# Variants of an antibody Fv against a bacterial YCII-related domain-containing protein

The starting design is an antibody Fv modelled against a largely helical face of a bacterial YCII-related domain-containing protein. Every structure here is computed, as is every gain, loss or neutral effect; none is measured.

Target: MKTVVIGESSGASMETIMSIYPRHKAVLDKYIESGEVIGVGPFADRGNMAIFKTRAAAEQFVKEDPFILEGMVKSFVIRDWMDEMLPG

Starting design: VH: QVQLVQSGAEVKKPGSSVKVSCKASGGTKKKFRMSWVRQAPGQGLEYLGWIYMNSGKTKYNEKFKGRVTITADKSTSTAYMELSSLRSEDTAVYYCARTEYTDDSGNYFEYWGQGTMVTVSS VL: DVVMTQSPLSLPVTLGQPASISCRSSQSFVYWFGMPEYYWFQQRPGQSPRRLIYKISNRDSGVPDRFSGSGSGTDFTLKISRVEAEDVGVYYCMQEVARTWTFGQGTKLEIK

Structure prediction before any mutation:
Amino acid sequence: MKTVVIGESSGASMETIMSIYPRHKAVLDKYIESGEVIGVGPFADRGNMAIFKTRAAAEQFVKEDPFILEGMVKSFVIRDWMDEMLPG
Amino acid sequence: QVQLVQSGAEVKKPGSSVKVSCKASGGTKKKFRMSWVRQAPGQGLEYLGWIYMNSGKTKYNEKFKGRVTITADKSTSTAYMELSSLRSEDTAVYYCARTEYTDDSGNYFEYWGQGTMVTVSS
Amino acid sequence: DVVMTQSPLSLPVTLGQPASISCRSSQSFVYWFGMPEYYWFQQRPGQSPRRLIYKISNRDSGVPDRFSGSGSGTDFTLKISRVEAEDVGVYYCMQEVARTWTFGQGTKLEIK
Repeated sequence: MKTVVIGESSGASMETIMSIYPRHKAVLDKYIESGEVIGVGPFADRGNMAIFKTRAAAEQFVKEDPFILEGMVKSFVIRDWMDEMLPG
Repeated sequence: QVQLVQSGAEVKKPGSSVKVSCKASGGTKKKFRMSWVRQAPGQGLEYLGWIYMNSGKTKYNEKFKGRVTITADKSTSTAYMELSSLRSEDTAVYYCARTEYTDDSGNYFEYWGQGTMVTVSS
Repeated sequence: DVVMTQSPLSLPVTLGQPASISCRSSQSFVYWFGMPEYYWFQQRPGQSPRRLIYKISNRDSGVPDRFSGSGSGTDFTLKISRVEAEDVGVYYCMQEVARTWTFGQGTKLEIK
């Protein structure tokens, strides 16, 4: 089982997003370093997803992420994914 | 002062493997990302992949199709890059580069090793 | 796939004169997890690369103020206000997206 955070963009300006991005990157680097985040990335059309090992990590991330805290994310959901990770 | 010291030059035959080491010393941070870049003679820089030293998480350039393996020994602050199934086109200088976290502002320091020449010839 | 295109590829310059190197990214899309970040590197003859500029316009520690970076969108420029002999080498732009590095072809700066 993994936990996913799915976020919807608020439509903030490129300038505002770029000014906050370095702090967002620094927060995400902590979760990569701890091994709690498994994957991150945008959808091809809109929105974002981050995949965590545990629900506790996902819940902590949403409390720390500057994009969420400063309104770059309009809304988000946290969902438990009963995953089957297929080999190779 | 942060220093990255790489293992010495290597001469290899096609089809063999090479493992280059990169030992970090100095600095005030113990958590960092180590990246690997190569440069064939007279050519530009080519990204190979990275590792987060503490978690062991890696990402590779897809062009190498699983020939590259990056590992770390965090107790010695040493990263390793292994390239398998060597070809003459793999003749290059291989560099390690350290990205060191300093704070939550998103500012990173970056340091480079001296390079390791790997020559692949029959 | 992202391509970083530098211009010129060869740049002969008279000592004391300005130099300018352009870089263009083939990608302009912005994602909130994967914002592109742009860097400039210098590689002197026989040496390892050295980061000069991070995040478009910020000089790294110990980089002389004659080096400056600018740009927006997909177009970026490295300028040297007055070229010195120690500036000889190859200059690379680099895009970082999702911690993946893509280098330009390099610009060889020479004193003529």

Binder residues are labelled VH or VL and numbered sequentially along each chain. CDR-L1 places VL Trp32, Phe33 and Met35 on a mostly hydrophobic patch that includes target Ile17, Met18, Tyr21 and Phe67. Along a charged helical stretch, target Lys25 pairs with VL Glu37 and Glu96, target Asp29 with VL Arg99, and target Lys30 with VH Asp104. CDR-H2 covers target Ile32 and Glu33. This design is the first lead.

## Trial 1: VL p.Phe33Asp

With VL p.Phe33Asp, computed binding goes up, and the variant becomes the current lead. The phenylalanine rests against target His24, Gly41 and Asn48. The aspartate contacts target His24, Val40 and Gly41 and hydrogen-bonds to the histidine, which suggests that a small polar group suits this site. VL Trp32 also gains contact with target Ser9 and Met72, and VH Tyr108 with target Asp29.

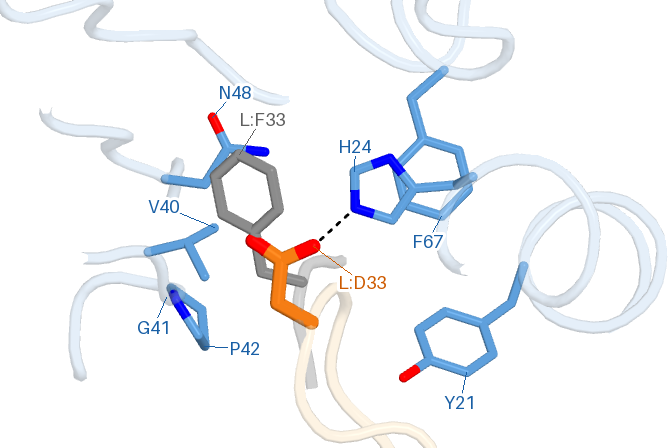
VL p.Phe33Asp near target His24, Val40 and Gly41, with the old side chain gray, the new one orange and target residues blue. The close-ups each come from a single predicted structure, whose polar contacts are dashed; the discussion ignores those that don't recur across predictions.

## Trial 2: VH p.Tyr52Ile + VL p.Arg99Gly

This pair is predicted to diminish binding severely and is discarded. In the current lead, VH Tyr52 hydrogen-bonds to target Asp29, VL Arg99 forms a salt bridge with it, and both lie against target Ile32. Neither replacement has a side chain that can partner a carboxylate, a likely cause of the loss. The variant cannot be placed reliably, so its contacts are unknown.

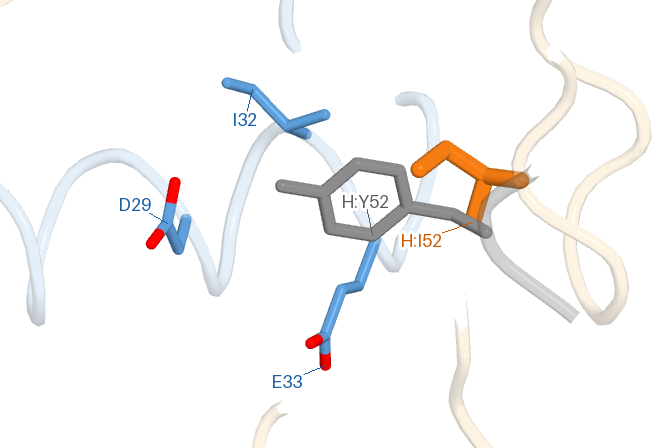
VH p.Tyr52Ile with target Asp29, Ile32 and Glu33.

## Trial 3: VL p.Gly34Asn

Predicted affinity is higher with VL p.Gly34Asn, which is carried forward. Glycine makes no lasting contact, whereas asparagine reaches target Pro42. Neighbouring VL Tyr31, Trp32 and Asp33 pick up target Ala44, Gly47 and Pro42, respectively, while VL Val30 leaves target Met14. The loop appears to settle more closely overall.

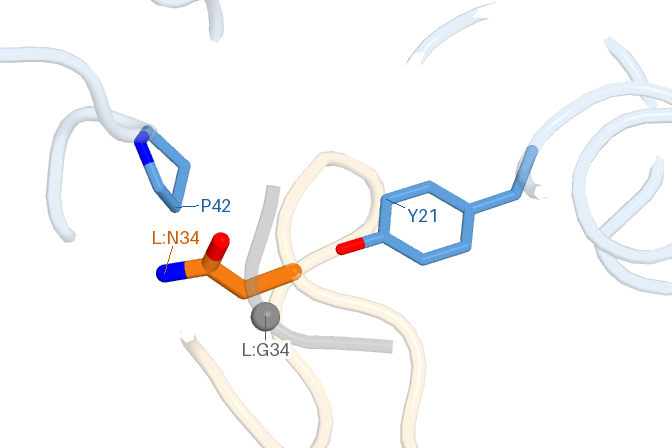
VL p.Gly34Asn with target Tyr21 and Pro42.

## Trial 4: VL p.Trp32Tyr

Computed binding is essentially unchanged by VL p.Trp32Tyr, so the current lead stands. Tyrosine preserves the hydrogen bond to target Ser9 and the packing against target Phe67. It loses target Ile17 and Val73, and bonds to the target backbone at Met72 instead of Gly47. Either aromatic side chain seems adequate.

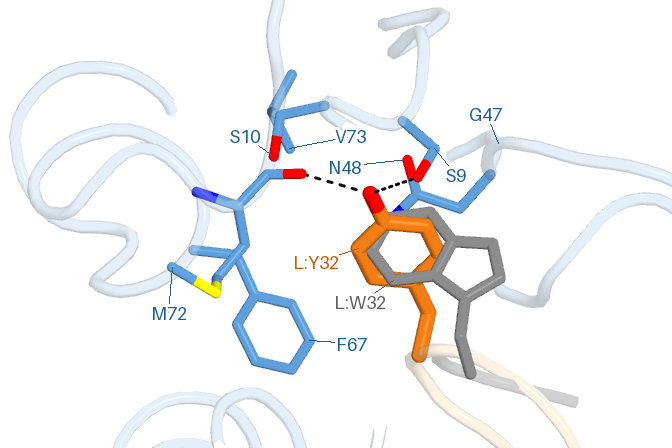
VL p.Trp32Tyr among target Ser9, Gly47, Phe67 and Met72.

## Trial 5: VH p.Tyr101Arg + VL p.Met35Ile

The double mutant is predicted to bind more tightly and becomes the current lead. VH Tyr101 only leans on target Asp29; the arginine extends along target Ala26 and Lys30 and forms a salt bridge with target Glu33. VL Ile35 keeps target Ile17, Met18 and Tyr21 but gives up target Met14, and VH Asn54 and Ser55 lose packing against target Glu33. The added charge pair may explain the gain, although the two mutations arrive together.

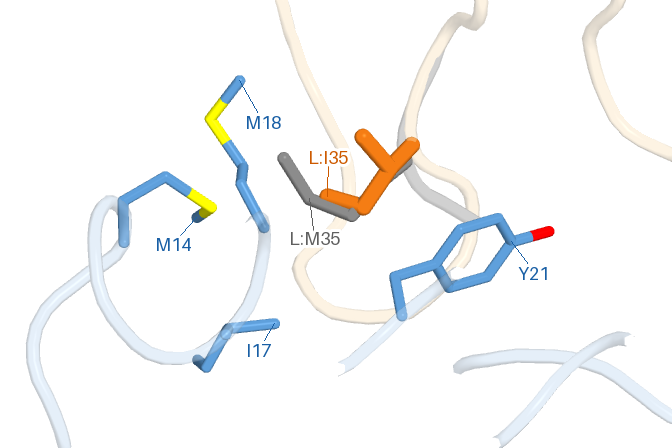
VL p.Met35Ile with target Met14, Ile17, Met18 and Tyr21.

## Trial 6: VH p.Arg101Glu + VL p.Arg99Asp

These charge reversals leave the Fv far less likely to bind, by the model, and are dropped. No dependable binding position emerges. The arginines pair with target Glu33 and Asp29, so acids in their place probably turn attraction into repulsion.

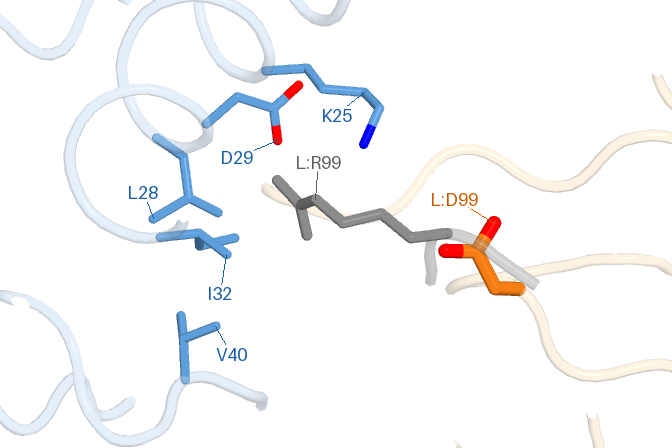
VL p.Arg99Asp with target Lys25, Asp29 and Ile32.

## Trial 7: VH p.Lys30Asn + VH p.Met53Pro + VH p.Lys57Met + VL p.Asn58Thr

Together these mutations are predicted to boost binding, and all are kept. VH Met57 covers target Ile32 and Gly35 as the lysine does, VH Asn30 only grazes target Glu33, and VH position 53 and VL position 58 make no stable contact before or after. VH Arg33 comes near the like-charged target Lys25, and VL Trp32 loses packing against target Gly47. The contacts do not explain the gain.

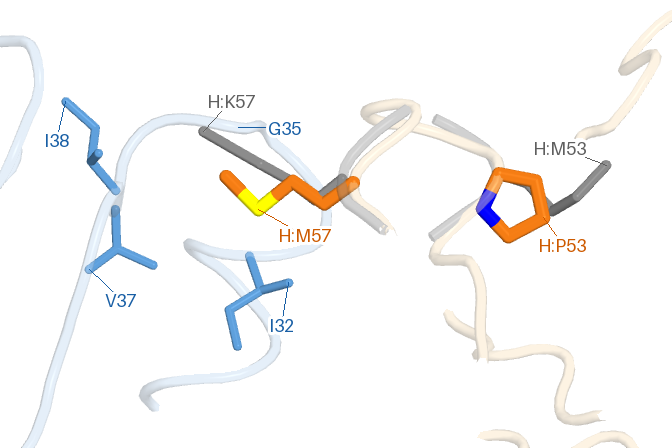
VH p.Lys57Met + VH p.Met53Pro with target Ile32, Gly35 and Val37.

## Trial 8: VH p.Lys31Thr + VH p.Tyr52Leu

Computed binding goes down sharply with this pair, which is not retained. VH position 31 just brushes target Glu33 with either residue. VH Leu52 still touches target Ile32 but lacks the hydroxyl that bonds to target Asp29. VH Asn54 and Ser55 also lose their hydrogen bonds to the target backbone at Ile32 and Glu33. New bonds from VH Asn54 and Arg101 apparently do not compensate, suggesting that the tyrosine helps seat CDR-H2.

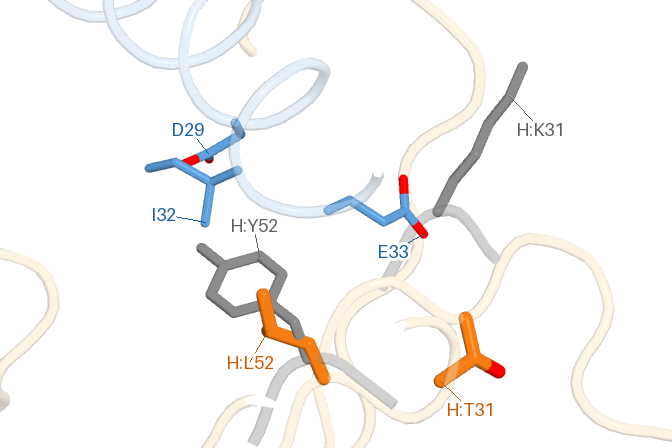
VH p.Lys31Thr + VH p.Tyr52Leu with target Asp29, Ile32 and Glu33.

## Trial 9: VH p.Met57Gln

Predicted affinity holds about level with VH p.Met57Gln, and the current lead keeps methionine. Packing against target Ile32 and Gly35 gives way to a hydrogen bond with the backbone of target Val37, seemingly an even exchange.

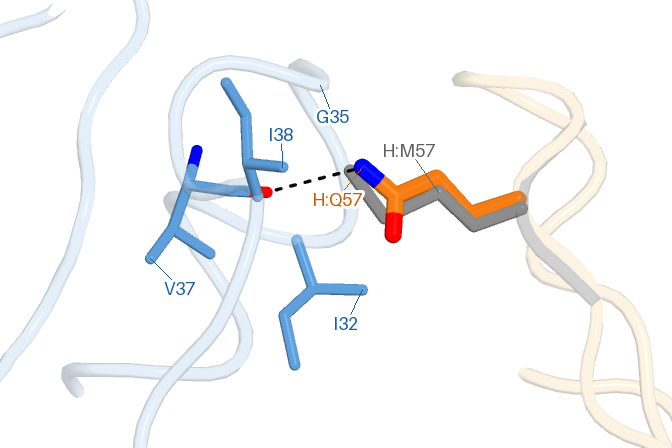
VH p.Met57Gln near target Ile32, Gly35 and Val37.

## Trial 10: VH p.Lys31Ile + VH p.Asn54Arg + VH p.Asp104Trp + VL p.Ile35Leu

This variant is predicted to bind much more weakly and is set aside. VH Ile31 and Trp104 add packing along the helix, but the salt bridge from VH Asp104 to target Lys30 disappears. VH Arg54 pairs with target Glu33 in place of the asparagine's backbone bond, VH Arg101 shifts from that glutamate to target Asp29, and VH Tyr108 loses its bond to that aspartate. VL Leu35 keeps the isoleucine's partners. The disturbed polar network plausibly outweighs the extra packing.

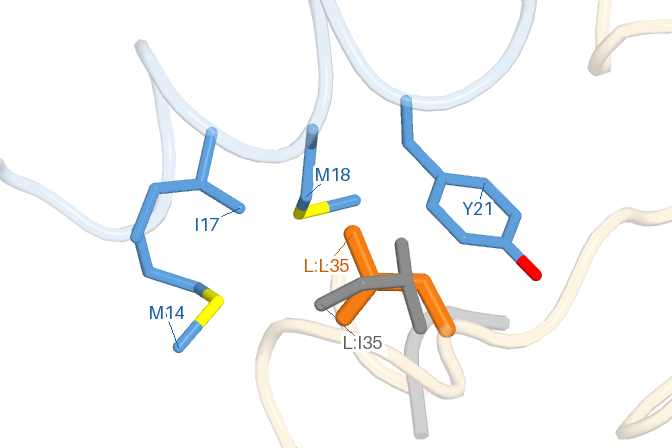
VL p.Ile35Leu with target Ile17, Met18 and Tyr21.

## Trial 11: VH p.Tyr108Ile + VL p.Trp32Thr + VL p.Ile35Leu + VL p.Glu96Gln

Predicted affinity is far lower for this set, so the current lead remains. VH Ile108 loses the hydrogen bond to target Asp29, and neutral VL Gln96 loses the salt bridge to target Lys25. VL Thr32 touches target Ile17 and bonds to target Asn48, but abandons target Ser9, Phe67 and Val73. VL Leu35 again keeps the same partners. Any of the losses could contribute.

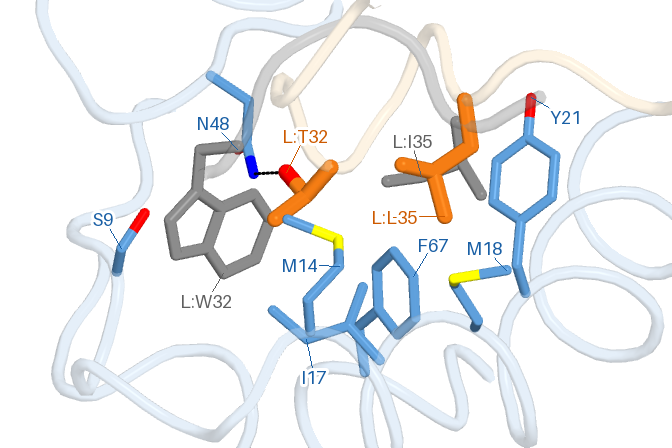
VL p.Trp32Thr + VL p.Ile35Leu with target Ser9, Ile17, Tyr21, Asn48 and Phe67.

## Trial 12: VH p.Tyr52Leu + VH p.Asn54Gln + VH p.Ser105Ala + VL p.Glu96Asp

By the model, this combination is much less likely to bind, and it is discarded. Leucine at VH position 52 again lacks the bond to target Asp29, and VH positions 54 and 55 again release the target backbone. VH position 105 stays peripheral. VL Asp96 preserves the salt bridge to target Lys25, although VL Arg99 loses its bond to that residue's backbone. The resemblance to trial 8 points toward CDR-H2.

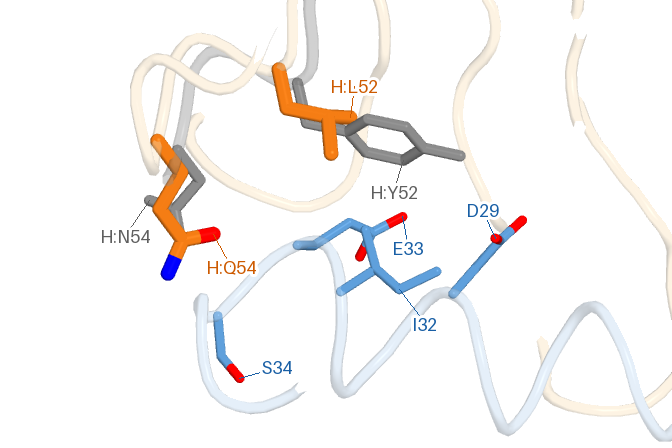
VH p.Tyr52Leu + VH p.Asn54Gln with target Asp29, Ile32, Glu33 and Ser34.

## Trial 13: VL p.Trp32Tyr + VL p.Ile35Met

Computed binding hardly moves with this pair, which is not adopted. VL Tyr32 retains target Ser9 and Phe67 while exchanging target Val73 for Gly47, Asn48 and Met72. VL Met35 covers the same residues as isoleucine. Both sites appear to tolerate chemically similar side chains.

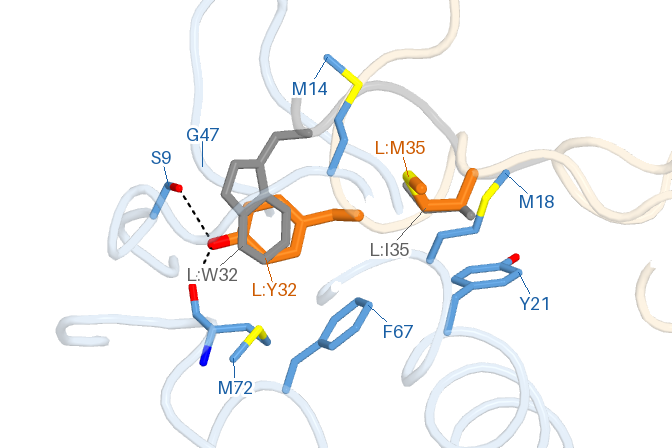
VL p.Trp32Tyr + VL p.Ile35Met near target Ser9, Met18, Tyr21 and Phe67, with the old binder superposed on the new pose.

## Trial 14: VL p.Phe29Ala

VL p.Phe29Ala is predicted to be neutral, leaving the current lead in place. Neither side chain engages the target consistently, which probably explains the tolerance. VL Trp32 regains contact with target Gly47.

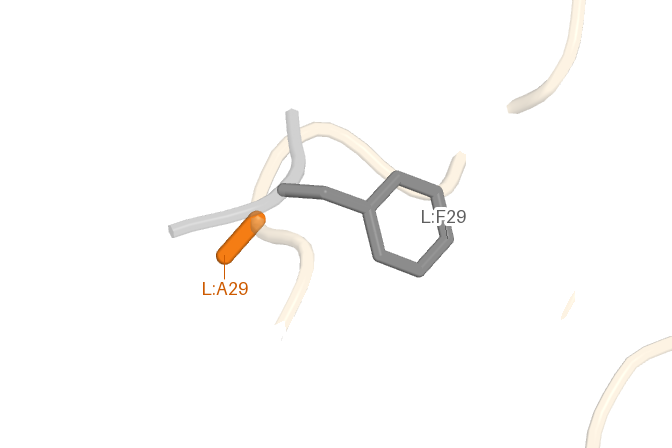
VL p.Phe29Ala, with no target residue near enough to show.

## Trial 15: VL p.Glu37Asp

Predicted affinity is about the same with VL p.Glu37Asp, and glutamate stays. The shorter acid loses packing against target Tyr21 and Lys25, along with the salt bridge to the lysine, and merely skims target Pro22. New contacts may compensate: VH Tyr108 meets target Lys25, VL Ile35 meets target Phe67, and VL Tyr38 meets target Met18.

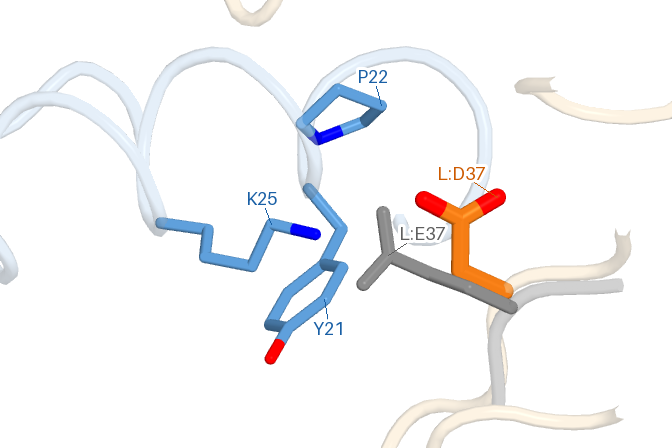
VL p.Glu37Asp with target Tyr21, Pro22 and Lys25.

## Trial 16: VH p.Ser105Asp + VL p.Trp32Tyr + VL p.Asn34Glu + VL p.Glu37Asp

These mutations leave computed binding roughly unchanged and are not carried forward. VH position 105 remains marginal, and all three new VL side chains make only glancing contact in place of firm interactions. VL Asp33 takes over the hydrogen bond to target Ser9, while VH Tyr108 and VL Ile35 gain the same packing as in trial 15. This only partly explains the tolerance.

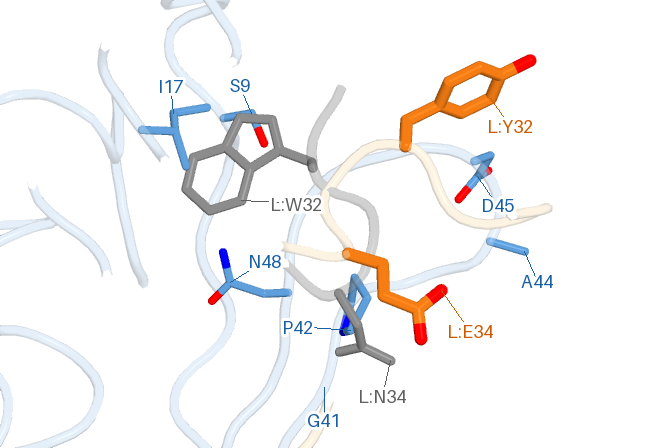
VL p.Trp32Tyr + VL p.Asn34Glu with target Ser9, Pro42 and Asp45.

## The final design

The best design is that of trial 7, predicted to bind far more tightly than the start and with a confidently modelled interface. It carries VH p.Lys30Asn + p.Met53Pro + p.Lys57Met + p.Tyr101Arg and VL p.Phe33Asp + p.Gly34Asn + p.Met35Ile + p.Asn58Thr.

Final sequence: VH: QVQLVQSGAEVKKPGSSVKVSCKASGGTKNKFRMSWVRQAPGQGLEYLGWIYPNSGMTKYNEKFKGRVTITADKSTSTAYMELSSLRSEDTAVYYCARTERTDDSGNYFEYWGQGTMVTVSS VL: DVVMTQSPLSLPVTLGQPASISCRSSQSFVYWDNIPEYYWFQQRPGQSPRRLIYKISTRDSGVPDRFSGSGSGTDFTLKISRVEAEDVGVYYCMQEVARTWTFGQGTKLEIK

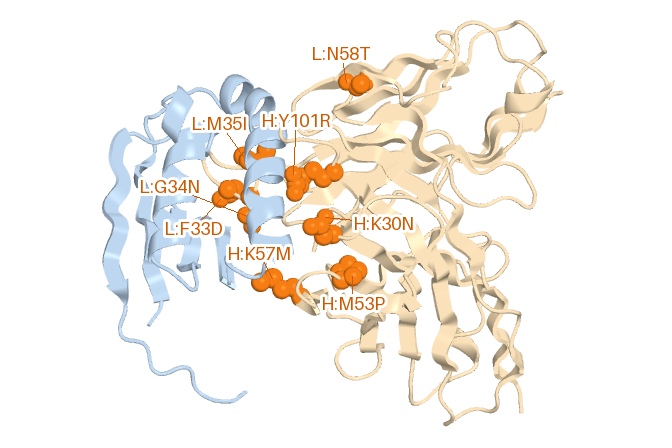
The final complex, with the target pale blue, the binder pale orange and side chains that differ from the start as orange spheres.

## What the target wants from a binder

The predictions favor matched charges along the target helix: VL Glu96 for target Lys25, VL Arg99 for target Asp29, VH Asp104 for target Lys30 and VH Arg101 for target Glu33. They also favor tyrosines at VH positions 52 and 108 bonding to target Asp29, with VH Asn54 and Ser55 holding the nearby target backbone.

In CDR-L1, they favor tryptophan or tyrosine at VL position 32, aspartate over phenylalanine at 33, asparagine over glycine at 34, and hydrophobic isoleucine or methionine at 35. VH position 57 and VL positions 29 and 37 allow some variation.

The predictions argue against reversing or removing the matched charges listed above, replacing the two VH tyrosines with aliphatic residues, or trading polar bonds for bulk. Every large predicted loss involves several mutations, so the evidence is stronger for this network as a whole than for any one member.